# Refining a minibinder against an Actinomycetes oxidoreductase

The target is a putative oxidoreductase from Actinomycetes, or possibly one domain of it.

Target sequence: MDDTPVHAKGDLPSPFDLFSLEGKVALVTGGSRGMGREMSVAFARAGADVVVASRNLEKCEEVAAEIRSTTGRDALAYSCHMGRWDEIEGLVEATYAKFGKVDVLVNNAGMSPVYDKVTDVTEKMYDSVLNLNLKGPFRLTQMVGTRMKERGSGSVINVSSTGSLRPMGSIIPYAAAKNGLNAMTEGYAELLGPEVRVNTLMPGQYLTDIAAAWDMEHTNRMASRLHLERIGNPAEIVGAALFLASDASSYTSGTIVRSDGGIP

Starting minibinder sequence: GWEVINLEDYLILQRPDEVIVKVKPENYDEDFFKVQKKRIEREVERLQKEGVSISAELEVKEKSLDVTLKWKAKFMKKVLSRMAKVL

Co-folded model of the target and the binder:
């Protein structure tokens, strides 16, 4: 392996080579919908083979088929509940059986249940939120990140939330889990370095499909408080995701990249 | 009559005075759907207090919440706007 830093030799790669994922394998959890789908497709367009993992195998296969047909890259659809520690081993085994490596791991699976009264939150709901948003990413990074380190390279992207920075009373377990995820970014960056970079991608408010269907006027009014004065479309996460996934971020580890429309 | 709207987390059948929604987010369970049901019930009560003629039938299932809302057609925009915030 060449120990020379990417840019130490004085010549910059072309912008396309800098952001290229050619020859790489990306594993995206929550990859069948929303931002996860957009990242999965974008990584394939950048040259990666992609594992699309979620609980919904049919949706994963729809995305995998789209990747194959529109990019010519290979894709694996896999059904996995990322809140269930024991199921994660099967995802890793299937990924490595198919592709032999993971170069990019995106911990994107998550859920943000909203409640009116905190006393509506049961212990089971509390545990489900932490399992999916915190414990699952820990386990998957434990298995994949350590293999990346042994192999000599990798990038881990933890999809957090600006809700971790501005916690609301209606999402306390979620905000706690995402703050724990932010802490794991720094811990794993130290542990898995120098070979593996680990970063948080922190989205703000992105358009939900039911808001688009039923109430864009209210959505736009709330968004008027952002510096960009609009809500992001899920596809807009792709630039930050490609930056963190690729050699474009070769000197970026242990940090947070916010993509949130400019929360004041 | 029914307009079909197929979204990632929802299957929606709607017409001017009724909506049927299957709420099926991927990572959620019955405990979430019980909380979601309470949120919808409270919103329906708020709409009723504001003079909206609306009724609801809600059924929690293992992987979804089935919602039927019926209202007088003149309230469609108000009802859908309010429900977008709790669905």
């Amino acid at each position: 392996m060449d120990d020379t830093p990417v840019h130490a030799k004085g010549d910059l790669p072309s912008p396309f080579d800098l952001f290229s994922l050619e020859g790489k394998v990306a594993l995206v959890t929550g990859g069948s919908r929303g931002m996860g789908r957009e990242m999965s497709v974008a990584f394939a367009r950048a040259g990666a083979d992609v594992v699309v993992a979620s609980r919904n195998l049919e949706k994963c296969e729809e995305v995998a088929a789209e990747i194959r047909s529109t990019t010519g890259r290979d894709a694996l659809a896999y059904s996995c509940h990322m809140g269930r520690w024991d199921e994660i081993e099967g995802l890793v085994e299937a990924t490595y059986a198919k592709f032999g490596k993971v170069d990019v791991l995106v911990n994107n699976a998550g859920m943000s249940p909203v409640y009116d009264k905190v006393t509506d939150v049961t212990e089971k709901m509390y545990d489900s939120v932490l399992n999916l948003n915190l414990k699952g990413p820990f386990r998957l990074t434990q298995m994949v990140g350590t293999r990346m380190k042994e192999r000599g390279s990798g990038s881990v992207i933890n999809v957090s939330s600006t809700g971790s920075l501005r916690p609301m009373g209606s999402i306390i377990p979620y905000a706690a889990a995402k703050n724990g995820l932010n802490a794991m970014t720094e811990g794993y960056a130290e542990l898995l370095g120098p070979e593996v970079r680990v970063n948080t991608l922190m989205p703000g408010q992105y358009l939900t499909d039911i808001a688009a269907a039923w109430d864009m006027e209210h959505t736009n009014r709330m968004a008027s408080r952002l510096h960009l004065e609009r809500i992001g479309n899920p596809a807009e996460i792709v630039g930050a995701a490609l930056f963190l996934a690729s050699d474009a971020s070769s000197y970026t580890s242990g940090t947070i990249v916010r993509s949130d429309g400019g929360i004041p | 009559g029914w307009e079909v709207i197929n979204l990632e987390d929802y299957l929606i059948l709607q017409r001017p005075d009724e909506v049927i929604v299957k709420v099926k987010p991927e990572n959620y369970d019955e405990d979430f759907f019980k909380v979601q049901k309470k949120r919808i019930e409270r919103e329906v009560e708020r709409l009723q207090k504001e003079g909206v003629s609306i009724s609801a039938e809600l059924e929690v299932k293992e992987k979804s919440l089935d919602v039927t809302l019926k209202w007088k057609a003149k309230f469609m925009k108000k009802v859908l706007s309010r429900m977008a915030k709790v669905l």

All structures and binding outcomes described here are computational predictions, and none comes from an assay.

## Mutant 1: E8M

E8M leaves predicted binding essentially unchanged, so the starting design stays. Glu8, in a binder loop, forms a salt bridge with the target's Arg33 and hydrogen bonds with its Gly34 and Asp209. Methionine trades these for packing against target Arg33, Gly34 and Thr208. It also removes a negative charge close to Asp209, which may offset the lost bonds.

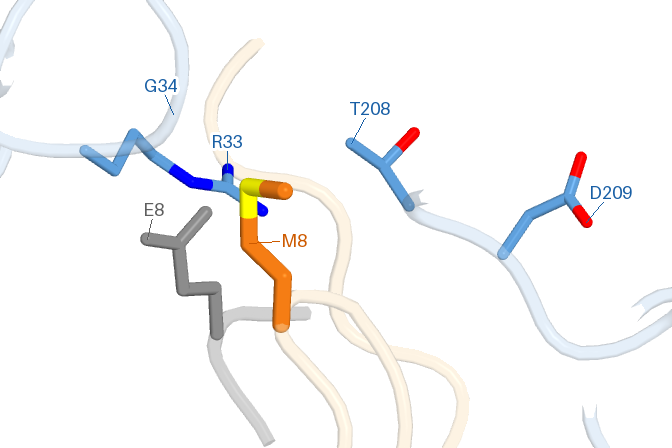
E8M beside target Arg33, Gly34, Thr208 and Asp209, with the old side chain in gray, the new one in orange and the target's residues in blue. In every panel, a dashed line is a polar contact in that particular model; some don't hold up in repeat predictions, and the text doesn't count them.

## Mutant 2: E8D

With E8D, predicted binding is again about the same, and the binder keeps Glu8. The shorter acid retains the salt bridge to target Arg33 and adds one to Lys59, but loses the hydrogen bond to Gly34. This loop position seems to accept several different sets of contacts.

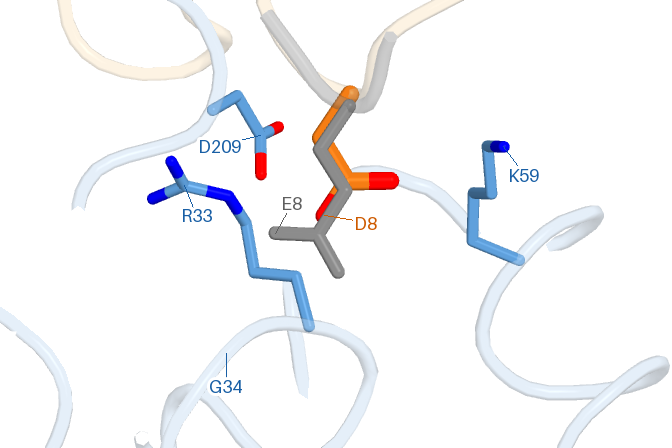
E8D with target Arg33, Gly34, Lys59 and Asp209.

## Mutant 3: M83R

M83R greatly reduces predicted binding and is discarded. Met83, in the binder's second helix, lies against the target's Trp214. The mutant cannot be placed reliably on the target, so its contacts are unknown. A plausible explanation is that methionine suits the largely nonpolar indole ring, whereas arginine brings a charge that is costly to bury.

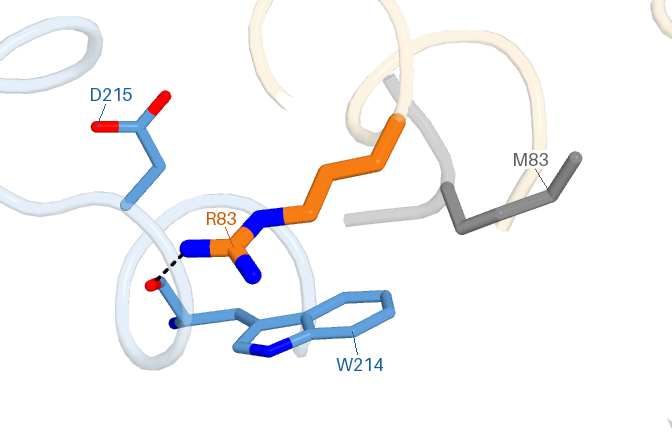
M83R with target Trp214 and Asp215.

## Mutant 4: K85R

Predicted binding improves with K85R, making this mutant the best design so far. Lys85, also in the binder's second helix, rests against target His218. Arginine keeps that contact and forms a salt bridge with target Asp215, which the binder's Ala84 now touches too. The broad guanidinium group pairs well with carboxylates, and this probably outweighs its closeness to the target's positive Arg221.

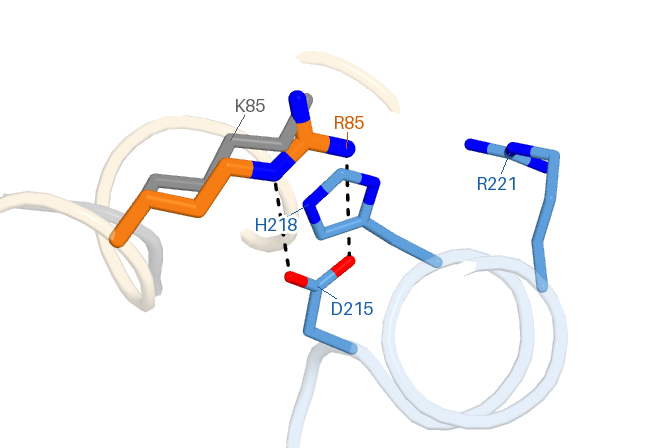
K85R with target Asp215, His218 and Arg221.

## Mutant 5: L80V

Adding L80V reduces predicted binding, so Leu80 stays in the binder's second helix. Both side chains touch target Trp214, and binder Leu87 even gains a contact with target Ile210, so the contacts do not explain the loss. Valine may cover the ring less fully, and its branching near the backbone is less favorable in a helix.

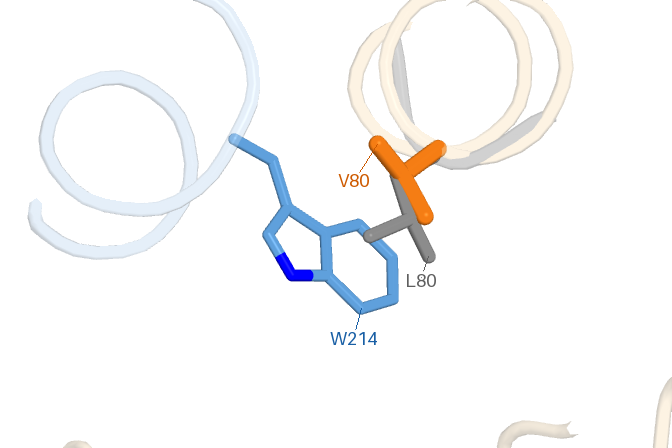
L80V with target Trp214.

## Mutant 6: D9R

D9R makes no clear difference to predicted binding and is not kept. Asp9, in a binder loop, forms a salt bridge with target Arg33, whereas arginine lies against that residue despite their like charges. Binder Glu8 also loses its bridge to Arg33, but binder Glu26 gains one while giving up hydrogen bonds to target Ser54 and Arg55. This exchange of partners may cushion the charge reversal.

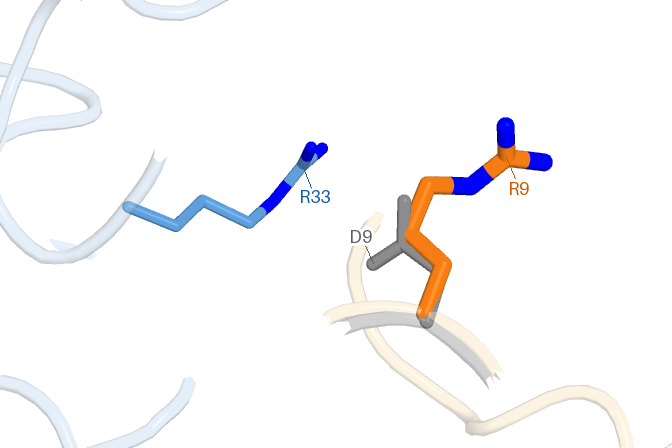
D9R with target Arg33.

## Mutant 7: E26V

Predicted binding is reduced by E26V, and the mutation is dropped. From a binder loop, Glu26 makes hydrogen bonds to the target's Ser54 and to the backbone of its Arg55. Valine preserves the bond made by the binder's own backbone and still touches target Arg55 and Asn56, but its side chain cannot form hydrogen bonds. D9R disturbs the same bonds at no clear cost, although there Glu26 finds a salt bridge instead. The likely problem is that valine offers no polar substitute.

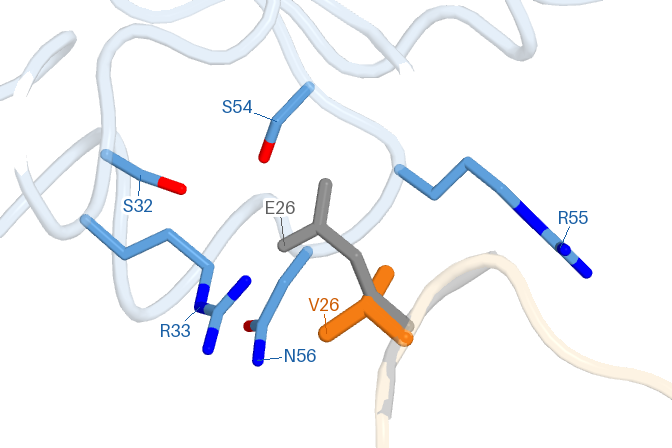
E26V with target Ser32, Arg33, Ser54, Arg55 and Asn56.

## Mutant 8: N27D

After N27D, predicted binding is practically unchanged, so the binder retains Asn27. This loop residue hydrogen-bonds to the backbone of target Gly110 and sits against Met111 and Leu132. Aspartate keeps only the Leu132 contact. Among several shifts elsewhere, new hydrogen bonds from binder Glu26 to target Ser32 and from binder Asp29 to target Ser128 may compensate.

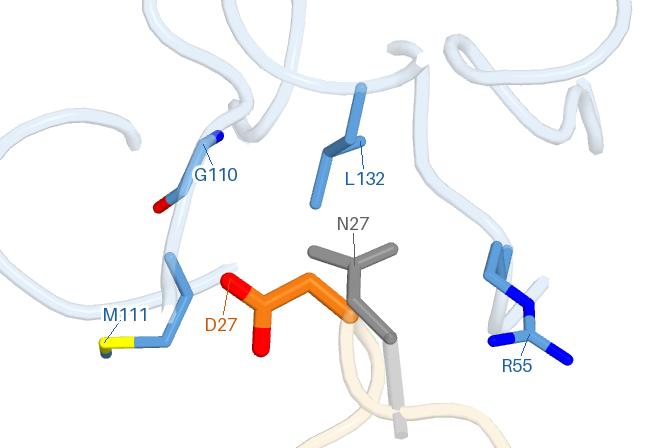
N27D with target Arg55, Gly110, Met111 and Leu132.

## Mutant 9: D9Q

D9Q has little effect on predicted binding and is set aside. Glutamine touches target Arg33 but cannot make the salt bridge that binder Asp9 does. With negative, positive and neutral side chains all faring alike, this bridge appears dispensable.

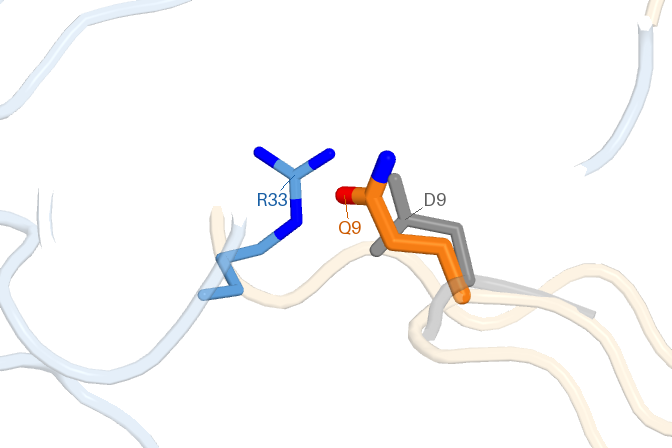
D9Q with target Arg33.

## Mutant 10: R85T

R85T reduces predicted binding, so the binder keeps Arg85. Threonine is short and uncharged: it loses the salt bridge and packing with target Asp215 and only grazes His218. Together with the lysine comparison, this suggests that the position rewards a side chain that reaches and pairs with Asp215.

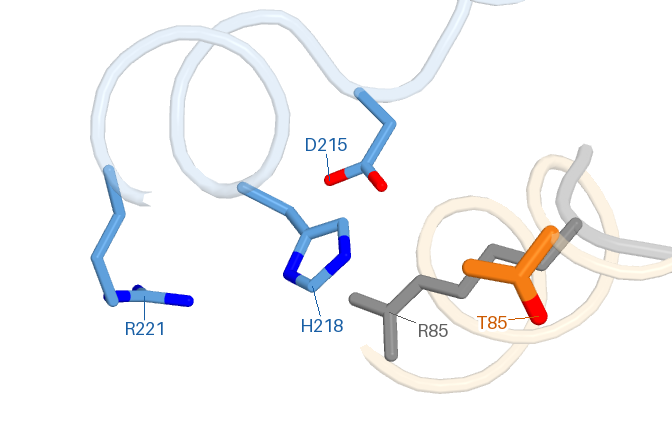
R85T with target Asp215, His218 and Arg221.

## Mutant 11: I5L

I5L improves predicted binding and joins K85R in the best design so far. Ile5, on the binder's first strand, only brushes target Trp214, and leucine makes similarly faint contact with Ala213 and Trp214. Elsewhere, binder Leu87 gains a contact with target Ile210. These small changes do not clearly explain the gain, though leucine might help the binder's own side chains settle around the ring.

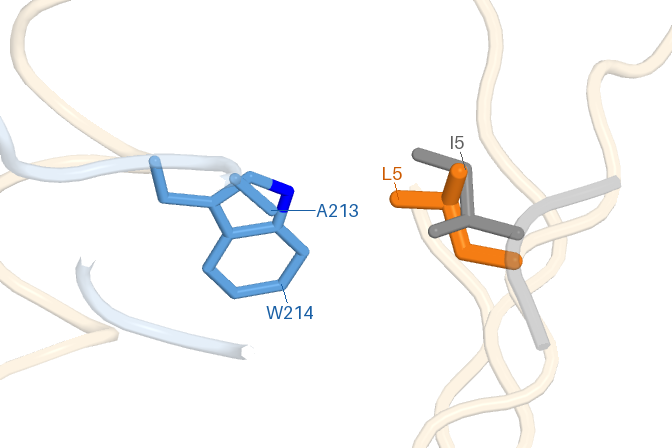
I5L with target Ala213 and Trp214.

## Mutant 12: D29F

Predicted binding stays about level with D29F, which is not carried forward. Asp29, in a binder loop, forms a salt bridge with target Lys124. Phenylalanine instead lies against the target's Met111, Pro113, Ser128 and Val129. Meanwhile binder Tyr28 loses contact with target Met111, and binder Phe32 with target Met125 and Ser128. The new ring may simply take over packing that its neighbors already supply.

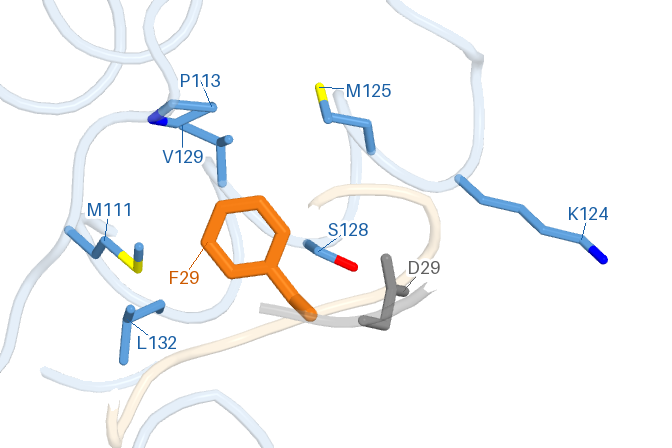
D29F with target residues including Met111, Pro113, Lys124, Ser128 and Val129.

## Mutant 13: K77D

K77D leaves predicted binding much as it is, and Lys77 remains. This lysine in the binder's second helix makes only glancing contact with target Glu217, and aspartate has no consistent contact with the target. The position probably lies too far toward the rim for its charge to matter much.

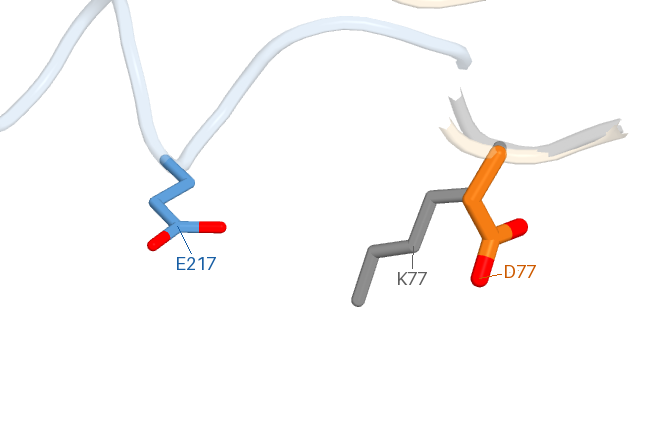
K77D with target Glu217.

## Mutant 14: F32I

With F32I, predicted binding is improved, and the best design so far becomes I5L/F32I/K85R. Phe32, in the binder's first helix, touches target Met111, Pro113, Met125 and Ser128. Isoleucine keeps the nonpolar partners but no longer touches Ser128, which now hydrogen-bonds to binder Asp29. A smaller side chain may cover the hydrophobic patch while leaving the serine free for a polar partner.

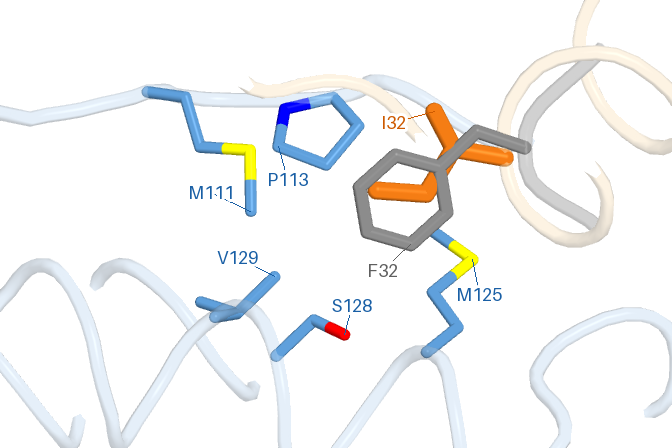
F32I with target Met111, Pro113, Met125, Ser128 and Val129.

## Mutant 15: A84F

A84F results in reduced predicted binding and is rejected. Ala84, in the binder's second helix, fits against target Trp214 and Asp215, while phenylalanine contacts only Trp214. Over in the binder's first helix, Lys38 and Arg39 lose their salt bridges to target Asp120 and Asp116, respectively. Such distant changes suggest that the bulky ring alters how the whole binder sits.

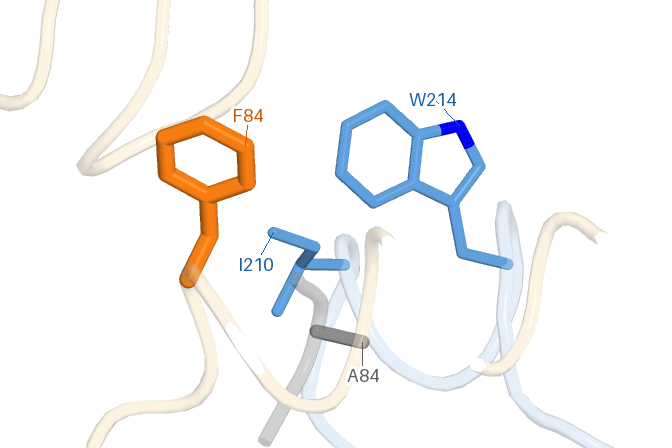
A84F with target Ile210 and Trp214, with the old binder superimposed on the new pose.

## Mutant 16: I32L

I32L produces no appreciable change in predicted binding, so the binder keeps Ile32. Leucine touches the same target residues, Met111, Pro113 and Met125, which suggests that size and hydrophobicity matter more here than branching. A salt bridge from binder Lys77 to target Glu217 disappears at no evident cost.

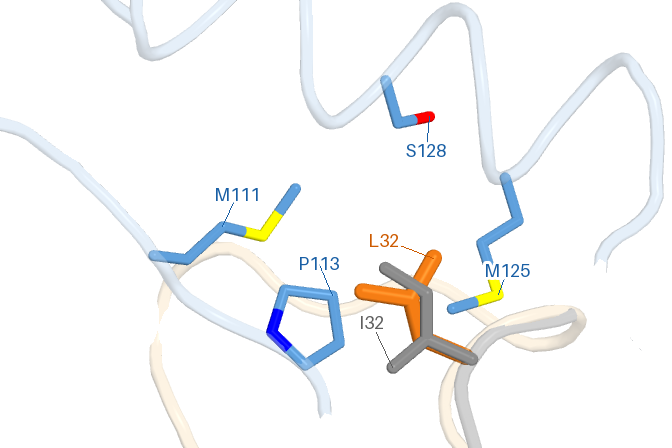
I32L with target Met111, Pro113, Met125 and Ser128.

## Mutant 17: R42Q

Predicted binding is roughly unchanged by R42Q, which is not adopted. Arg42, in the binder's first helix, forms salt bridges with target Asp116 and Asp120 but also lies near the positive Lys117. Glutamine merely touches Asp116, and binder Arg39 loses its own bridge to that residue. Relief from repulsion by Lys117 may balance the lost attraction.

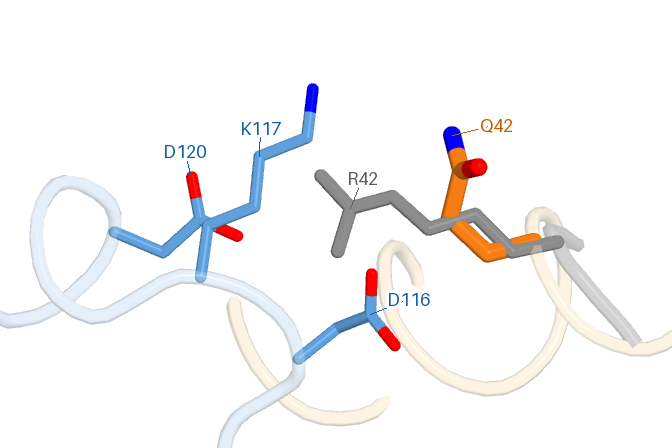
R42Q with target Asp116, Lys117 and Asp120.

## The resulting design

The best design overall is I5L/F32I/K85R. Its predicted binding is greatly improved over the start, and its interface is modelled with confidence.

Final sequence: GWEVLNLEDYLILQRPDEVIVKVKPENYDEDIFKVQKKRIEREVERLQKEGVSISAELEVKEKSLDVTLKWKAKFMKKVLSRMARVL

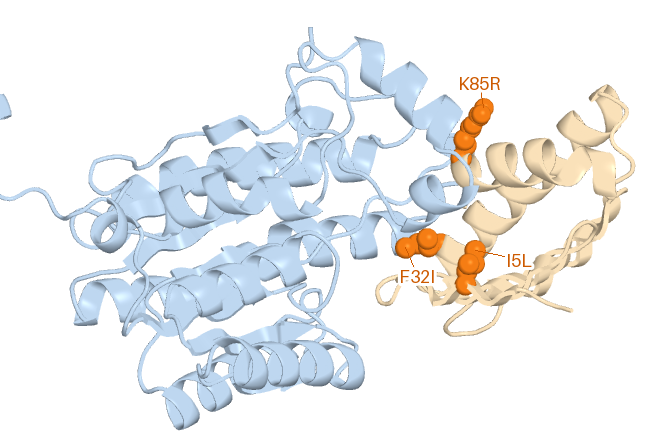
The whole final complex, with the target in pale blue, the binder in pale orange and the side chains that differ from the start as orange spheres.

## What this target wants from a binder

The predictions favor a close-fitting, nonpolar surround for the target's Trp214. The binder supplies it with Leu80, Met83 and a small Ala84, along with Ile12, Val19 and Leu87, which are not varied here. At the edge of this site, leucine is preferred to isoleucine at binder position 5. At binder position 85, arginine does better than lysine or threonine, probably by pairing with target Asp215.

At the hydrophobic patch formed by target Met111, Pro113 and Met125, the predictions favor a medium-sized aliphatic residue, isoleucine or leucine, at binder position 32. Near target Arg55, they prefer a polar glutamate to valine at binder position 26.

Binder positions 8, 9, 27, 29, 42 and 77 tolerate the individual mutations tried, even where a salt bridge is lost, so a modelled contact is not necessarily an important one. The change most strongly disfavored is arginine at binder position 83, beside target Trp214. The predictions also argue against valine at binder positions 26 and 80, a bulky ring at 84 and a short, uncharged side chain at 85.